# Notebook: computational minibinder variants against an RlpA-like double-psi beta-barrel protein

The target is the RlpA-like protein double-psi beta-barrel domain-containing protein from Kibdelosporangium.

Target sequence: MAPATSEASWFCCGPAFGPCSSAGGGACGNCKSASLHCAWPNTSDACYDITRPDKCGDDLLRRTCGHQFFVKHLCGTTEIAVTVRDCGPQTDLWCGEKRCCSGKCATNRLIDFTPAAFTRLGSLSAGIIPVTIRS

Starting minibinder, the first template: SEFERRFDEILEEFLKSPPAENPEKAKFELFMKIADLIEEYNPDGLIDVEYAKELDEEAEKAFEEWKRKNQ

In silico complex, binder last:
């Protein structure tokens, strides 16, 4: 499959780790800030904000919880495997009828990482980094 | 290795499982079992990317085979 490019941010889940206090375990369960985990907007049986599944179609691959993506910083050489453990970001944008407001969707964000995964690619202080996504 | 034995066992048991009304739920359960097994043997999350890709592809092949057999 051809790789996609996207912006990515980071999020907290599960037990406390680094900058994260304790948080929920993700839509798939067992999401951990300390593990190489990710959130994907078109995650089957986990994303409840999908109102227009036809909009996700071939452009945004439907994946299951536990599926792995292989990701790197767009300008970097280090590639890691991350496991889907949560829904998002912006599932209602990608797979629903909602429209972006206030510029939030201008980031073209397809994936978010736990801090453990994000720090393998860039600095948490960057907030958002450009990435290549392979499946 | 013990990991590979347990991985193969998960796939073998899945392939023997009966048809499901929701194939996506069956896939969810298969892939979560595999993801949990990988994390058990790699608690620091540092698995070789090419090896991880091979495991993911084998799981996908098993799901597609199961799906064909139950259609």
């Amino acid at each position: 499959m051809a790789p996609a490019t996207s912006e990515a941010s980071w999020f907290c889940c599960g037990p406390a780790f680094g900058p994260c206090s304790s948080a929920g375990g993700g839509a798939c369960g067992n999401c951990k800030s300390a593990s190489l985990h990710c959130a994907w907007p078109n995650t089957s049986d986990a994303c409840y904000d999908i109102t227009r599944p036809d909009k996700c179609g071939d452009d945004l691959l439907r994946r299951t919880c536990g599926h792995q993506f292989f990701v790197k910083h767009l300008c970097g050489t280090t590639e890691i495997a991350v496991t889907v453990r949560d829904c998002g970001p912006q599932t209602d944008l990608w797979c629903g009828e909602k429209r972006c407001c206030s510029g939030k969707c201008a980031t073209n964000r397809l994936i978010d990482f736990t801090p453990a995964a994000f720090t393998r690619l860039g600095s948490l202080s960057a907030g958002i980094i450009p990435v290549t996504i392979r499946s | 290795s013990e990991f590979e034995r347990r991985f193969d066992e998960i796939l073998e048991e899945f392939l023997k499982s009966p048809p499901a009304e929701n194939p996506e739920k069956a896939k969810f359960e298969l892939f979560m079992k595999i993801a949990d097994l990988i994390e058990e043997y790699n608690p620091d999350g540092l698995i070789d990317v090419e090896y991880a890709k091979e495991l993911d592809e084998e799981a996908e092949k098993a799901f597609e085979e199961w799906k064909r057999k139950n259609q």

Every structure and every binding outcome below is computed by structure prediction; none has been measured.

## Phe31His

What is modeled here is Phe31His, and it appears to impair binding to the target severely. The template is kept. Phe31 sits on the binder's helix 2, where it rests against Thr64, Gly66 and His67 of the target. With histidine in its place, the model no longer settles on a placement it trusts, so no replacement contacts can be read. Histidine is smaller and more polar than phenylalanine, which may suit this largely nonpolar contact less well.

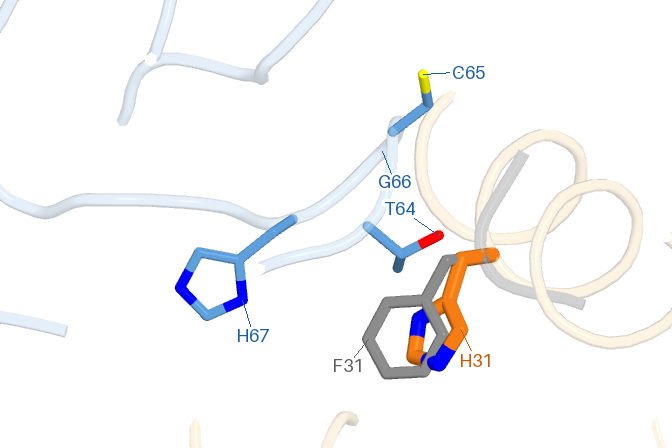
Close-up of Phe31His with target residues Thr64, Cys65, Gly66 and His67; the old side chain is gray, the new one orange and the target blue. Throughout, dashed lines are the polar contacts of just the one model drawn; the text counts only contacts that most of the models share.

## Ala52Val

Ala52Val appears strongly beneficial to predicted binding, and it becomes the new template. Residue 52 lies on the binder's helix 3. Alanine there only grazes the target's Gln68, Phe70 and Ala81, whereas valine makes firm contact with all of them. Nearby, the binder's Lys53 side chain gains a hydrogen bond to the backbone of target Ser135, and Asp56 now touches Gln68. The likely reason is size: valine is still nonpolar but fills more space than alanine.

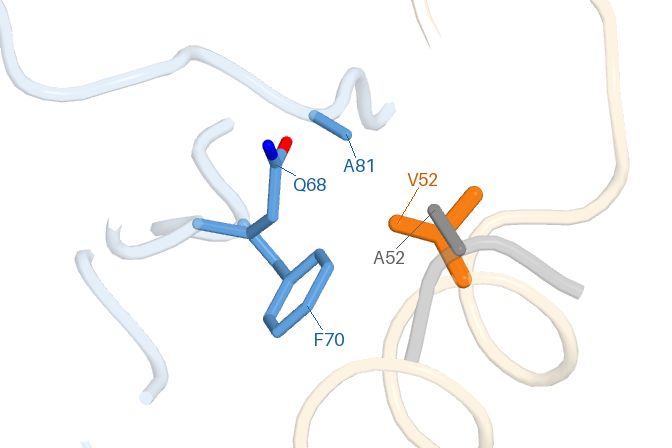
Close-up of Ala52Val with target residues Gln68, Phe70 and Ala81.

## Phe28Lys

Predicted change in binding for Phe28Lys: an increase. The variant replaces the template. Phe28, on helix 2, lies against the target's Cys28 and Cys65. Lysine keeps the contact with Cys65, gives up Cys28 and turns to Asp45, forming a salt bridge with it and a side-chain hydrogen bond to its backbone. The binder's own backbone at this position also hydrogen-bonds to Thr64. A positive charge beside the acidic Asp45 plausibly accounts for the gain.

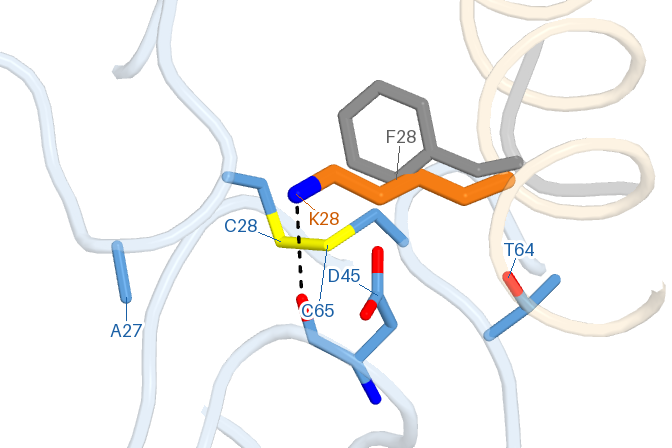
Close-up of Phe28Lys with target residues Ala27, Cys28, Asp45, Thr64 and Cys65.

## Glu39Arg

The predicted affinity of the Glu39Arg variant, set against the template, comes out far behind, so the mutation is dropped. Glu39 is on helix 2, making salt bridges with the target's Lys32 and Arg85 and hydrogen bonds to Ser35 and His37. The arginine variant has no reliably predicted pose, so its contacts remain unknown. Reversing the charge would set arginine against basic target residues, and repulsion is a reasonable inference.

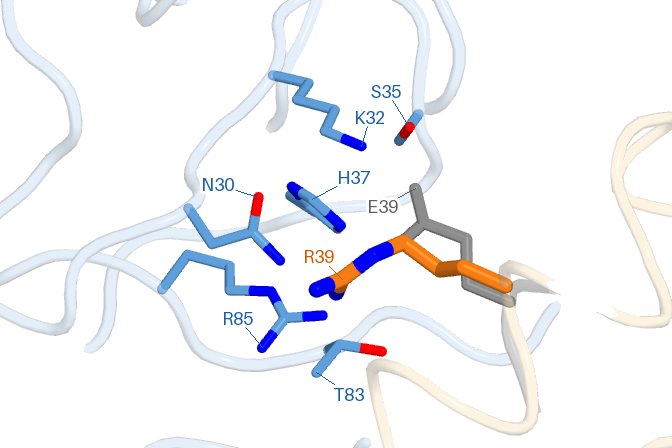
Close-up of Glu39Arg, the variant laid onto the earlier design's pose, with target residues Asn30, Lys32, Ser35, His37, Thr83 and Arg85.

## Phe31Val + Met32Phe

What is modeled in this variant is Phe31Val + Met32Phe, and the pair appears to impair binding badly. The template is unchanged. In it, Phe31 covers Thr64 and Gly66, while its helix 2 neighbor Met32 lies against Cys28, Cys65 and Arg85. Neither new side chain can be placed with confidence. Valine is smaller than phenylalanine and phenylalanine bulkier than methionine, so either swap could upset the fit; the pair does not show which one does.

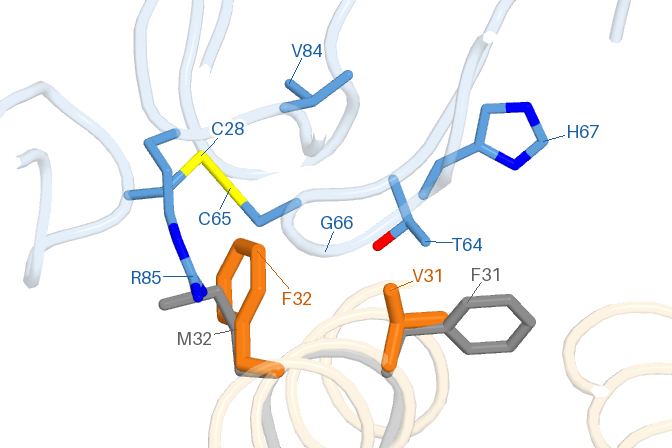
Close-up of Met32Phe and Phe31Val, the variant laid onto the earlier design's pose, with target residues Cys28, Thr64, Cys65, Gly66, His67, Val84 and Arg85.

## Met32Pro

Met32Pro appears highly detrimental to predicted binding, and the template stands. Methionine's contacts with the target's Cys28, Cys65 and Arg85 shrink to a marginal brush with Cys65 and Gly66. The disturbance reaches binder Lys28, which loses its hydrogen bonds to Asp45 and Thr64 and its contact with Cys65. A new hydrogen bond from Glu24 to Ser44 does not make up for this in the prediction. Proline's smaller side chain probably leaves part of the methionine's site uncovered.

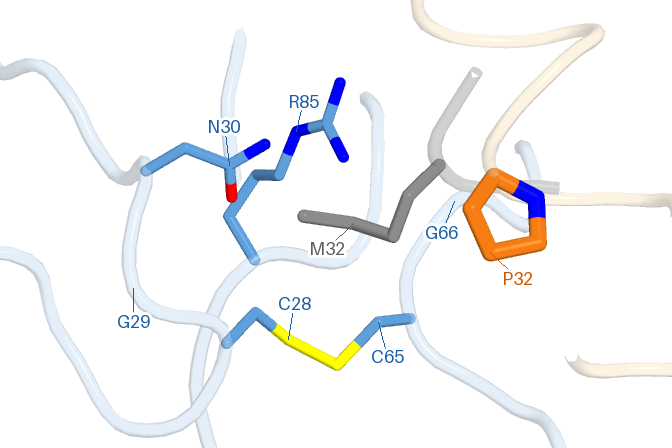
Close-up of Met32Pro with target residues Cys28, Gly29, Asn30, Cys65, Gly66 and Arg85.

## Phe31Gln

Predicted change in binding for Phe31Gln: a decrease. The mutation is not kept. Glutamine makes only slight contact with Thr64, Cys65 and Gly66, where phenylalanine sits firmly against Thr64 and Gly66. Elsewhere on helix 2, Glu24 loses its salt bridge with Arg62, Lys27 its contact with Thr64, and Lys28 its side-chain hydrogen bond to Asp45. On the other side of the interface, Ile47 and Val49 gain contact with Phe70. A polar side chain seems a weaker partner here than a nonpolar aromatic one.

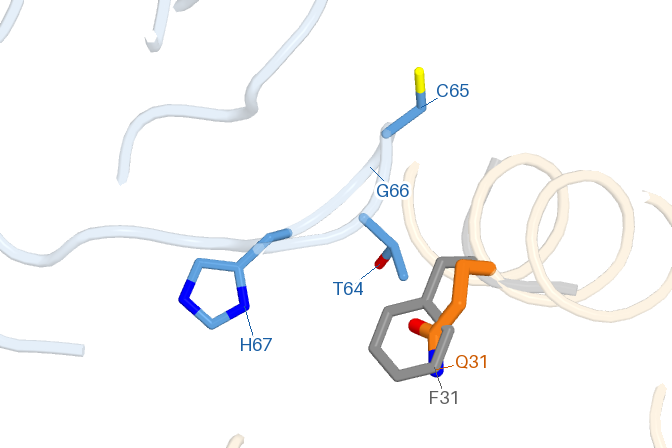
Close-up of Phe31Gln with target residues Thr64, Cys65, Gly66 and His67.

## Glu39Ala

The predicted affinity of the Glu39Ala variant, set against the template, comes out far behind, and Glu39 is retained. Alanine carries no charge, so it cannot supply the salt bridges that glutamate forms with Lys32 and Arg85, nor the side-chain hydrogen bonds to Ser35 and His37. The model finds no trustworthy pose for the variant. That loss of negative charge is the simplest explanation, and it also fits the result for Glu39Arg.

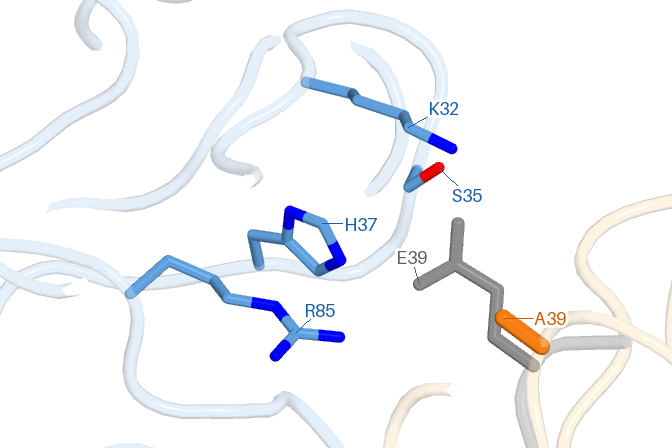
Close-up of Glu39Ala, the variant laid onto the earlier design's pose, with target residues Lys32, Ser35, His37 and Arg85.

## Val52Trp

What is modeled here is Val52Trp, and it appears to impair binding heavily. Val52 remains in the template. Tryptophan still touches Phe70 and its backbone hydrogen-bonds to Gln68, but the side-chain contacts with Gln68 and Ala81 are gone. Across the interface, Lys28 loses its hydrogen bonds to Asp45 and Thr64, while Ala35 gains contact with Thr83. Tryptophan is far larger than valine and may be too bulky for this spot.

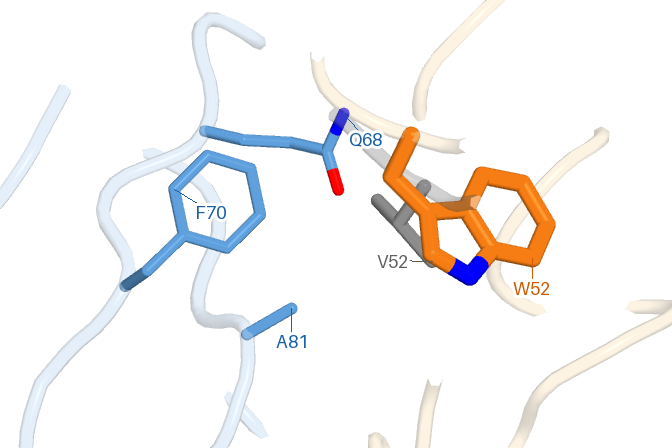
Close-up of Val52Trp with target residues Gln68, Phe70 and Ala81.

## Asp36Tyr + Gly45Gln

Asp36Tyr + Gly45Gln appears strongly detrimental to predicted binding, and the template carries on. Asp36, on helix 2, forms a salt bridge with the target's Arg85 and a hydrogen bond to Asn30. Gly45, in the loop before helix 3, comes only marginally near Leu36 and Arg120. The variant yields no dependable pose. Tyrosine lacks the negative charge that pairs with Arg85, a probable cost, though the contribution of Gly45Gln cannot be separated.

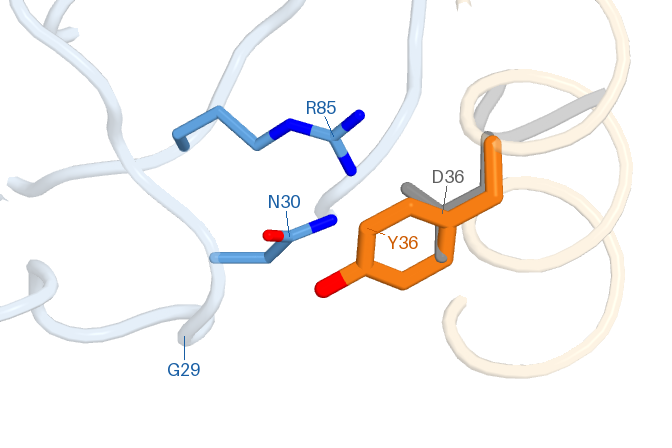
Close-up of Asp36Tyr, the variant laid onto the earlier design's pose, with target residues Gly29, Asn30 and Arg85.

## Lys27Pro + Glu50Ala

Predicted change in binding for Lys27Pro + Glu50Ala: a decrease. Neither mutation enters the template. Proline at 27 still touches Thr64, as lysine does. Alanine at 50, on helix 3, has no lasting target contact; it removes glutamate's salt bridge with Arg134 along with its unfavorable closeness to Glu79. Glu24 also loses its salt bridge with Arg62, and Lys28 its hydrogen bonds. The missing charge at 50 may matter, but the paired mutations leave the cause open.

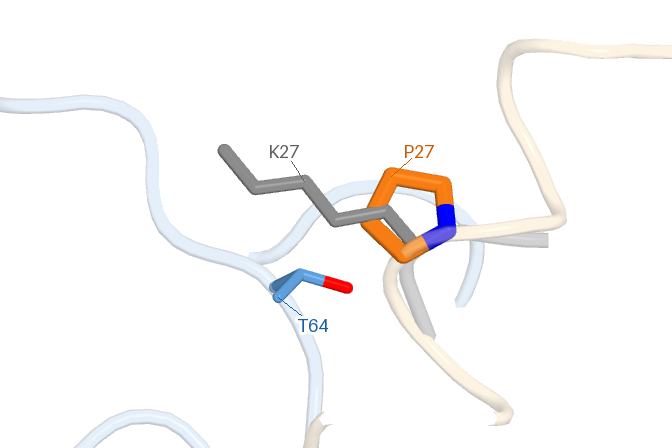
Close-up of Lys27Pro with target residue Thr64.

## Lys27Phe + Asp56Glu

The predicted affinity of the Lys27Phe + Asp56Glu variant, set against the template, comes out behind, so the template holds. Phe27 keeps the contact with Thr64. On helix 3, Asp56 hydrogen-bonds to His67 and touches Gln68; glutamate instead hydrogen-bonds through its side chain to the backbone of Gln68. Lys28 loses its hydrogen bonds to Asp45 and Thr64, and Asp36 loses the one to Asn30. Glutamate's greater length could explain its change of partner, but not which mutation lowers the prediction.

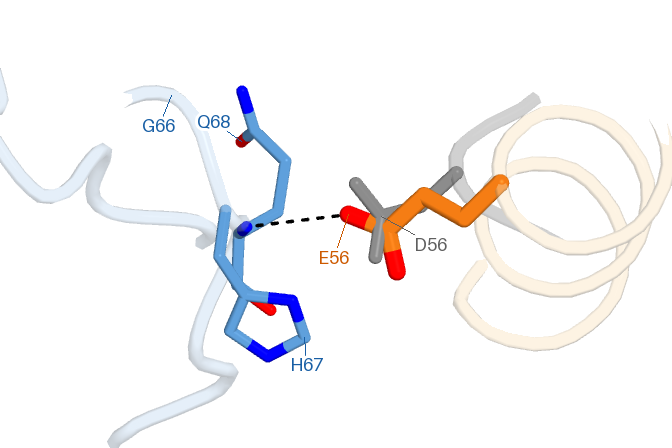
Close-up of Asp56Glu with target residues Gly66, His67 and Gln68.

## Phe31Ile

What is modeled in this variant is Phe31Ile, and it appears to impair binding to the target. Phe31 stays in the template. Isoleucine maintains the contacts with Thr64 and Gly66, so the local picture alone does not explain the drop. As with Phe31Gln, the Glu24 salt bridge with Arg62, the Lys27 contact and the Lys28 side-chain hydrogen bond disappear. Isoleucine is nonpolar but smaller than phenylalanine and not aromatic, which may make it a poorer anchor.

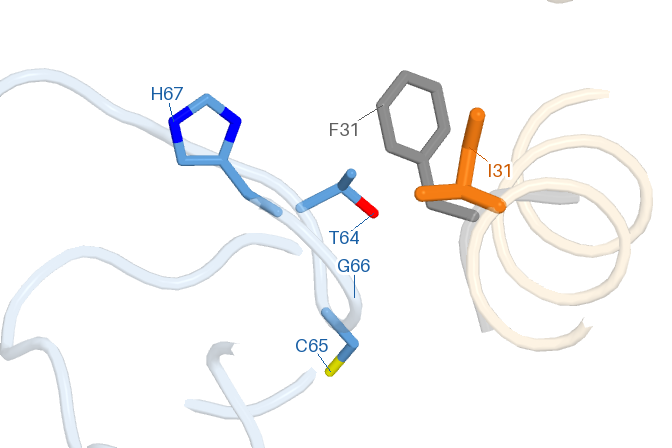
Close-up of Phe31Ile with target residues Thr64, Cys65, Gly66 and His67.

## Asp56Leu

Asp56Leu appears very detrimental to predicted binding, and the template remains as it was. Leucine still lies against Gln68 but loses aspartate's hydrogen bond to His67. Its neighbor Val52 also gives up contact with Gln68, and Lys53 comes close to Arg134, a pairing of like charges. Since leucine cannot form side-chain hydrogen bonds, its lack of polarity is a likely part of the problem.

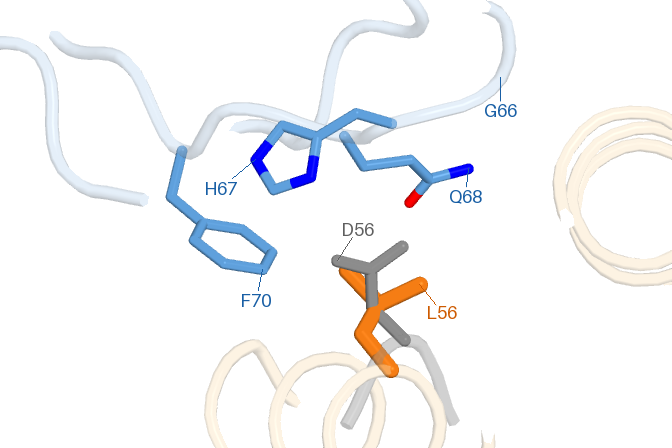
Close-up of Asp56Leu with target residues Gly66, His67, Gln68 and Phe70.

## Val49Ile + Val52Ala

Predicted change in binding for Val49Ile + Val52Ala: a decrease. Both valines stay in the template. Ile49 trades contact with Ile80 for contact with Phe70 while keeping Glu79. Ala52 holds on to Phe70 and gains a backbone hydrogen bond to Gln68, but loses its side-chain contacts with Gln68 and Ala81. Glu50 also loses its salt bridge with Arg134. Alanine's smaller size may again leave the site underfilled, though Val49Ile could share the blame.

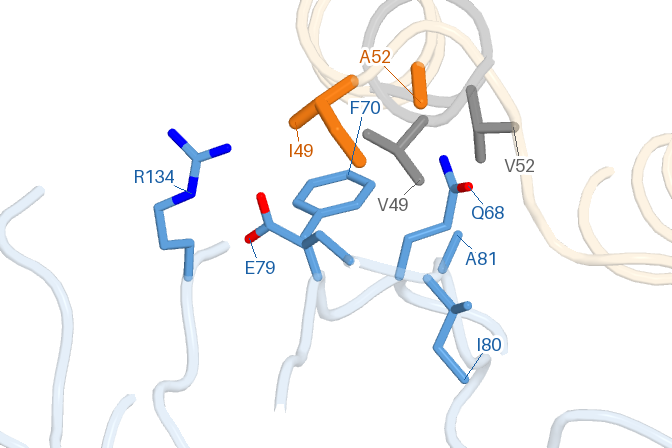
Close-up of Val49Ile and Val52Ala with target residues Gln68, Phe70, Glu79, Ile80, Ala81 and Arg134.

## Asn42Asp + Asp56Gln

The predicted affinity of the Asn42Asp + Asp56Gln variant, set against the template, comes out ahead, and both mutations join the template. Residue 42, in a loop, has no stable target contact before or after. At 56, glutamine touches His67 and Gln68 and its side chain hydrogen-bonds to the backbone of Gln68, replacing aspartate's hydrogen bond to His67. Glutamine is longer than aspartate and still polar, which may help it reach both neighbors. The contacts point to 56, but Asn42Asp is never tested alone.

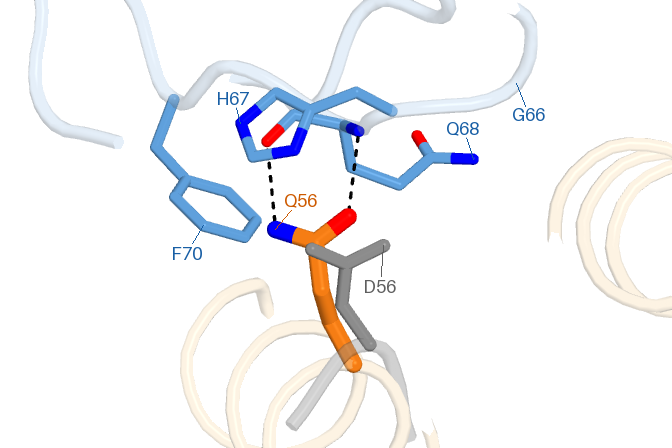
Close-up of Asp56Gln with target residues Gly66, His67, Gln68 and Phe70.

## Ala35Glu

What is modeled here is Ala35Glu, and it appears to impair binding drastically. Ala35 is retained. This small helix 2 residue rests against the target's Gly66. With glutamate, the prediction gives no convincing pose and therefore no contacts to compare. Glutamate is larger and charged, so crowding where alanine meets Gly66 is a plausible cause.

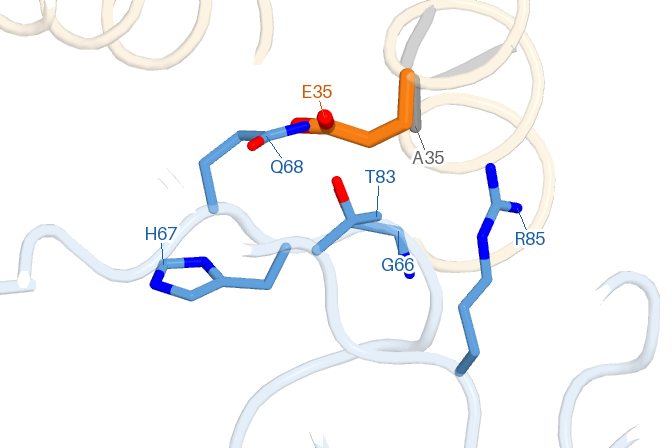
Close-up of Ala35Glu, the variant laid onto the earlier design's pose, with target residues Gly66, His67, Gln68, Thr83 and Arg85.

## Gln56Leu

Gln56Leu appears profoundly detrimental to predicted binding, and Gln56 stays. Leucine keeps contact with Gln68 but loses the one with His67 and the hydrogen bond to the Gln68 backbone. Val52 again loses Gln68, and Lys53 again approaches Arg134. Phe31 gains contact with His67, without rescuing the prediction. As with Asp56Leu, a nonpolar side chain probably cannot replace the polar interaction here.

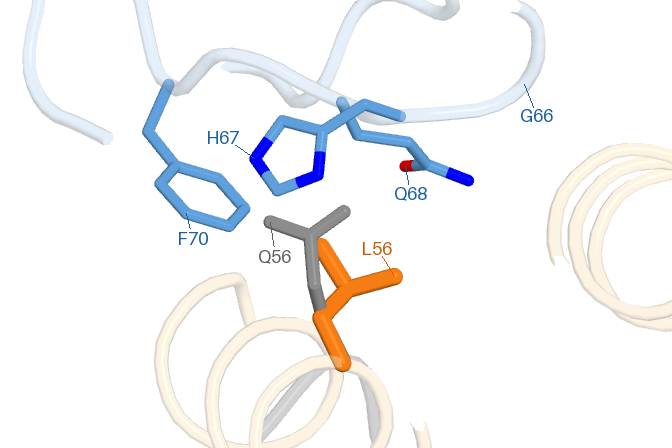
Close-up of Gln56Leu with target residues Gly66, His67, Gln68 and Phe70.

## The final design

The best design overall is the template carrying Phe28Lys, Asn42Asp, Ala52Val and Asp56Gln. It is predicted to bind far better than the starting minibinder, with a confidently modeled interface.

Final sequence: SEFERRFDEILEEFLKSPPAENPEKAKKELFMKIADLIEEYDPDGLIDVEYVKELQEEAEKAFEEWKRKNQ

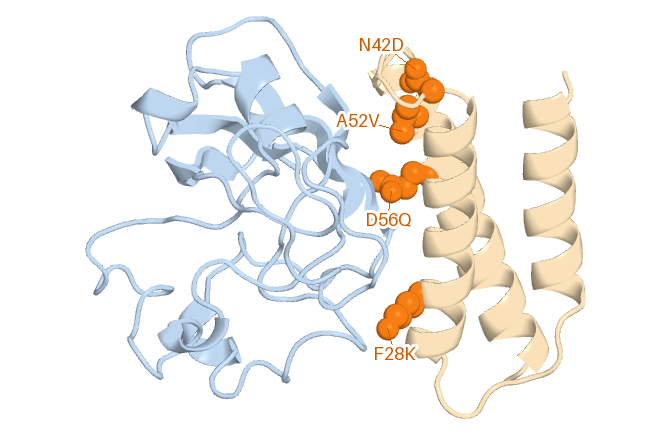
The whole final complex, with the target pale blue, the binder pale orange and the side chains that differ from the start shown as orange spheres.

## What this target wants from a binder

The predictions favor a helix 2 that combines a nonpolar center with well-placed charges. Position 31 favors phenylalanine against Thr64 and Gly66: histidine, glutamine and isoleucine all fare worse, and so does valine when paired with Met32Phe. Methionine suits position 32 near Cys28, Cys65 and Arg85; proline is strongly disfavored. Position 35 favors a small residue beside Gly66, and glutamate is a poor choice there.

Charge should complement the target. Position 39 needs an acidic side chain facing Lys32 and Arg85, since neither alanine nor arginine is tolerated in the model. Asp36 probably plays a similar role toward Arg85, but its only test includes a second mutation. Lysine at 28 is favored beside Asp45.

On helix 3, position 52 favors a mid-sized nonpolar residue: valine beats alanine, while tryptophan is strongly disfavored. Position 56 calls for a polar side chain near His67 and Gln68. Glutamine looks best, although it arrives with Asn42Asp, and leucine fails in place of either aspartate or glutamine. Positions 27, 49 and 50 are changed only in pairs, so keeping Lys27, Val49 and Glu50 is the cautious choice rather than a settled rule.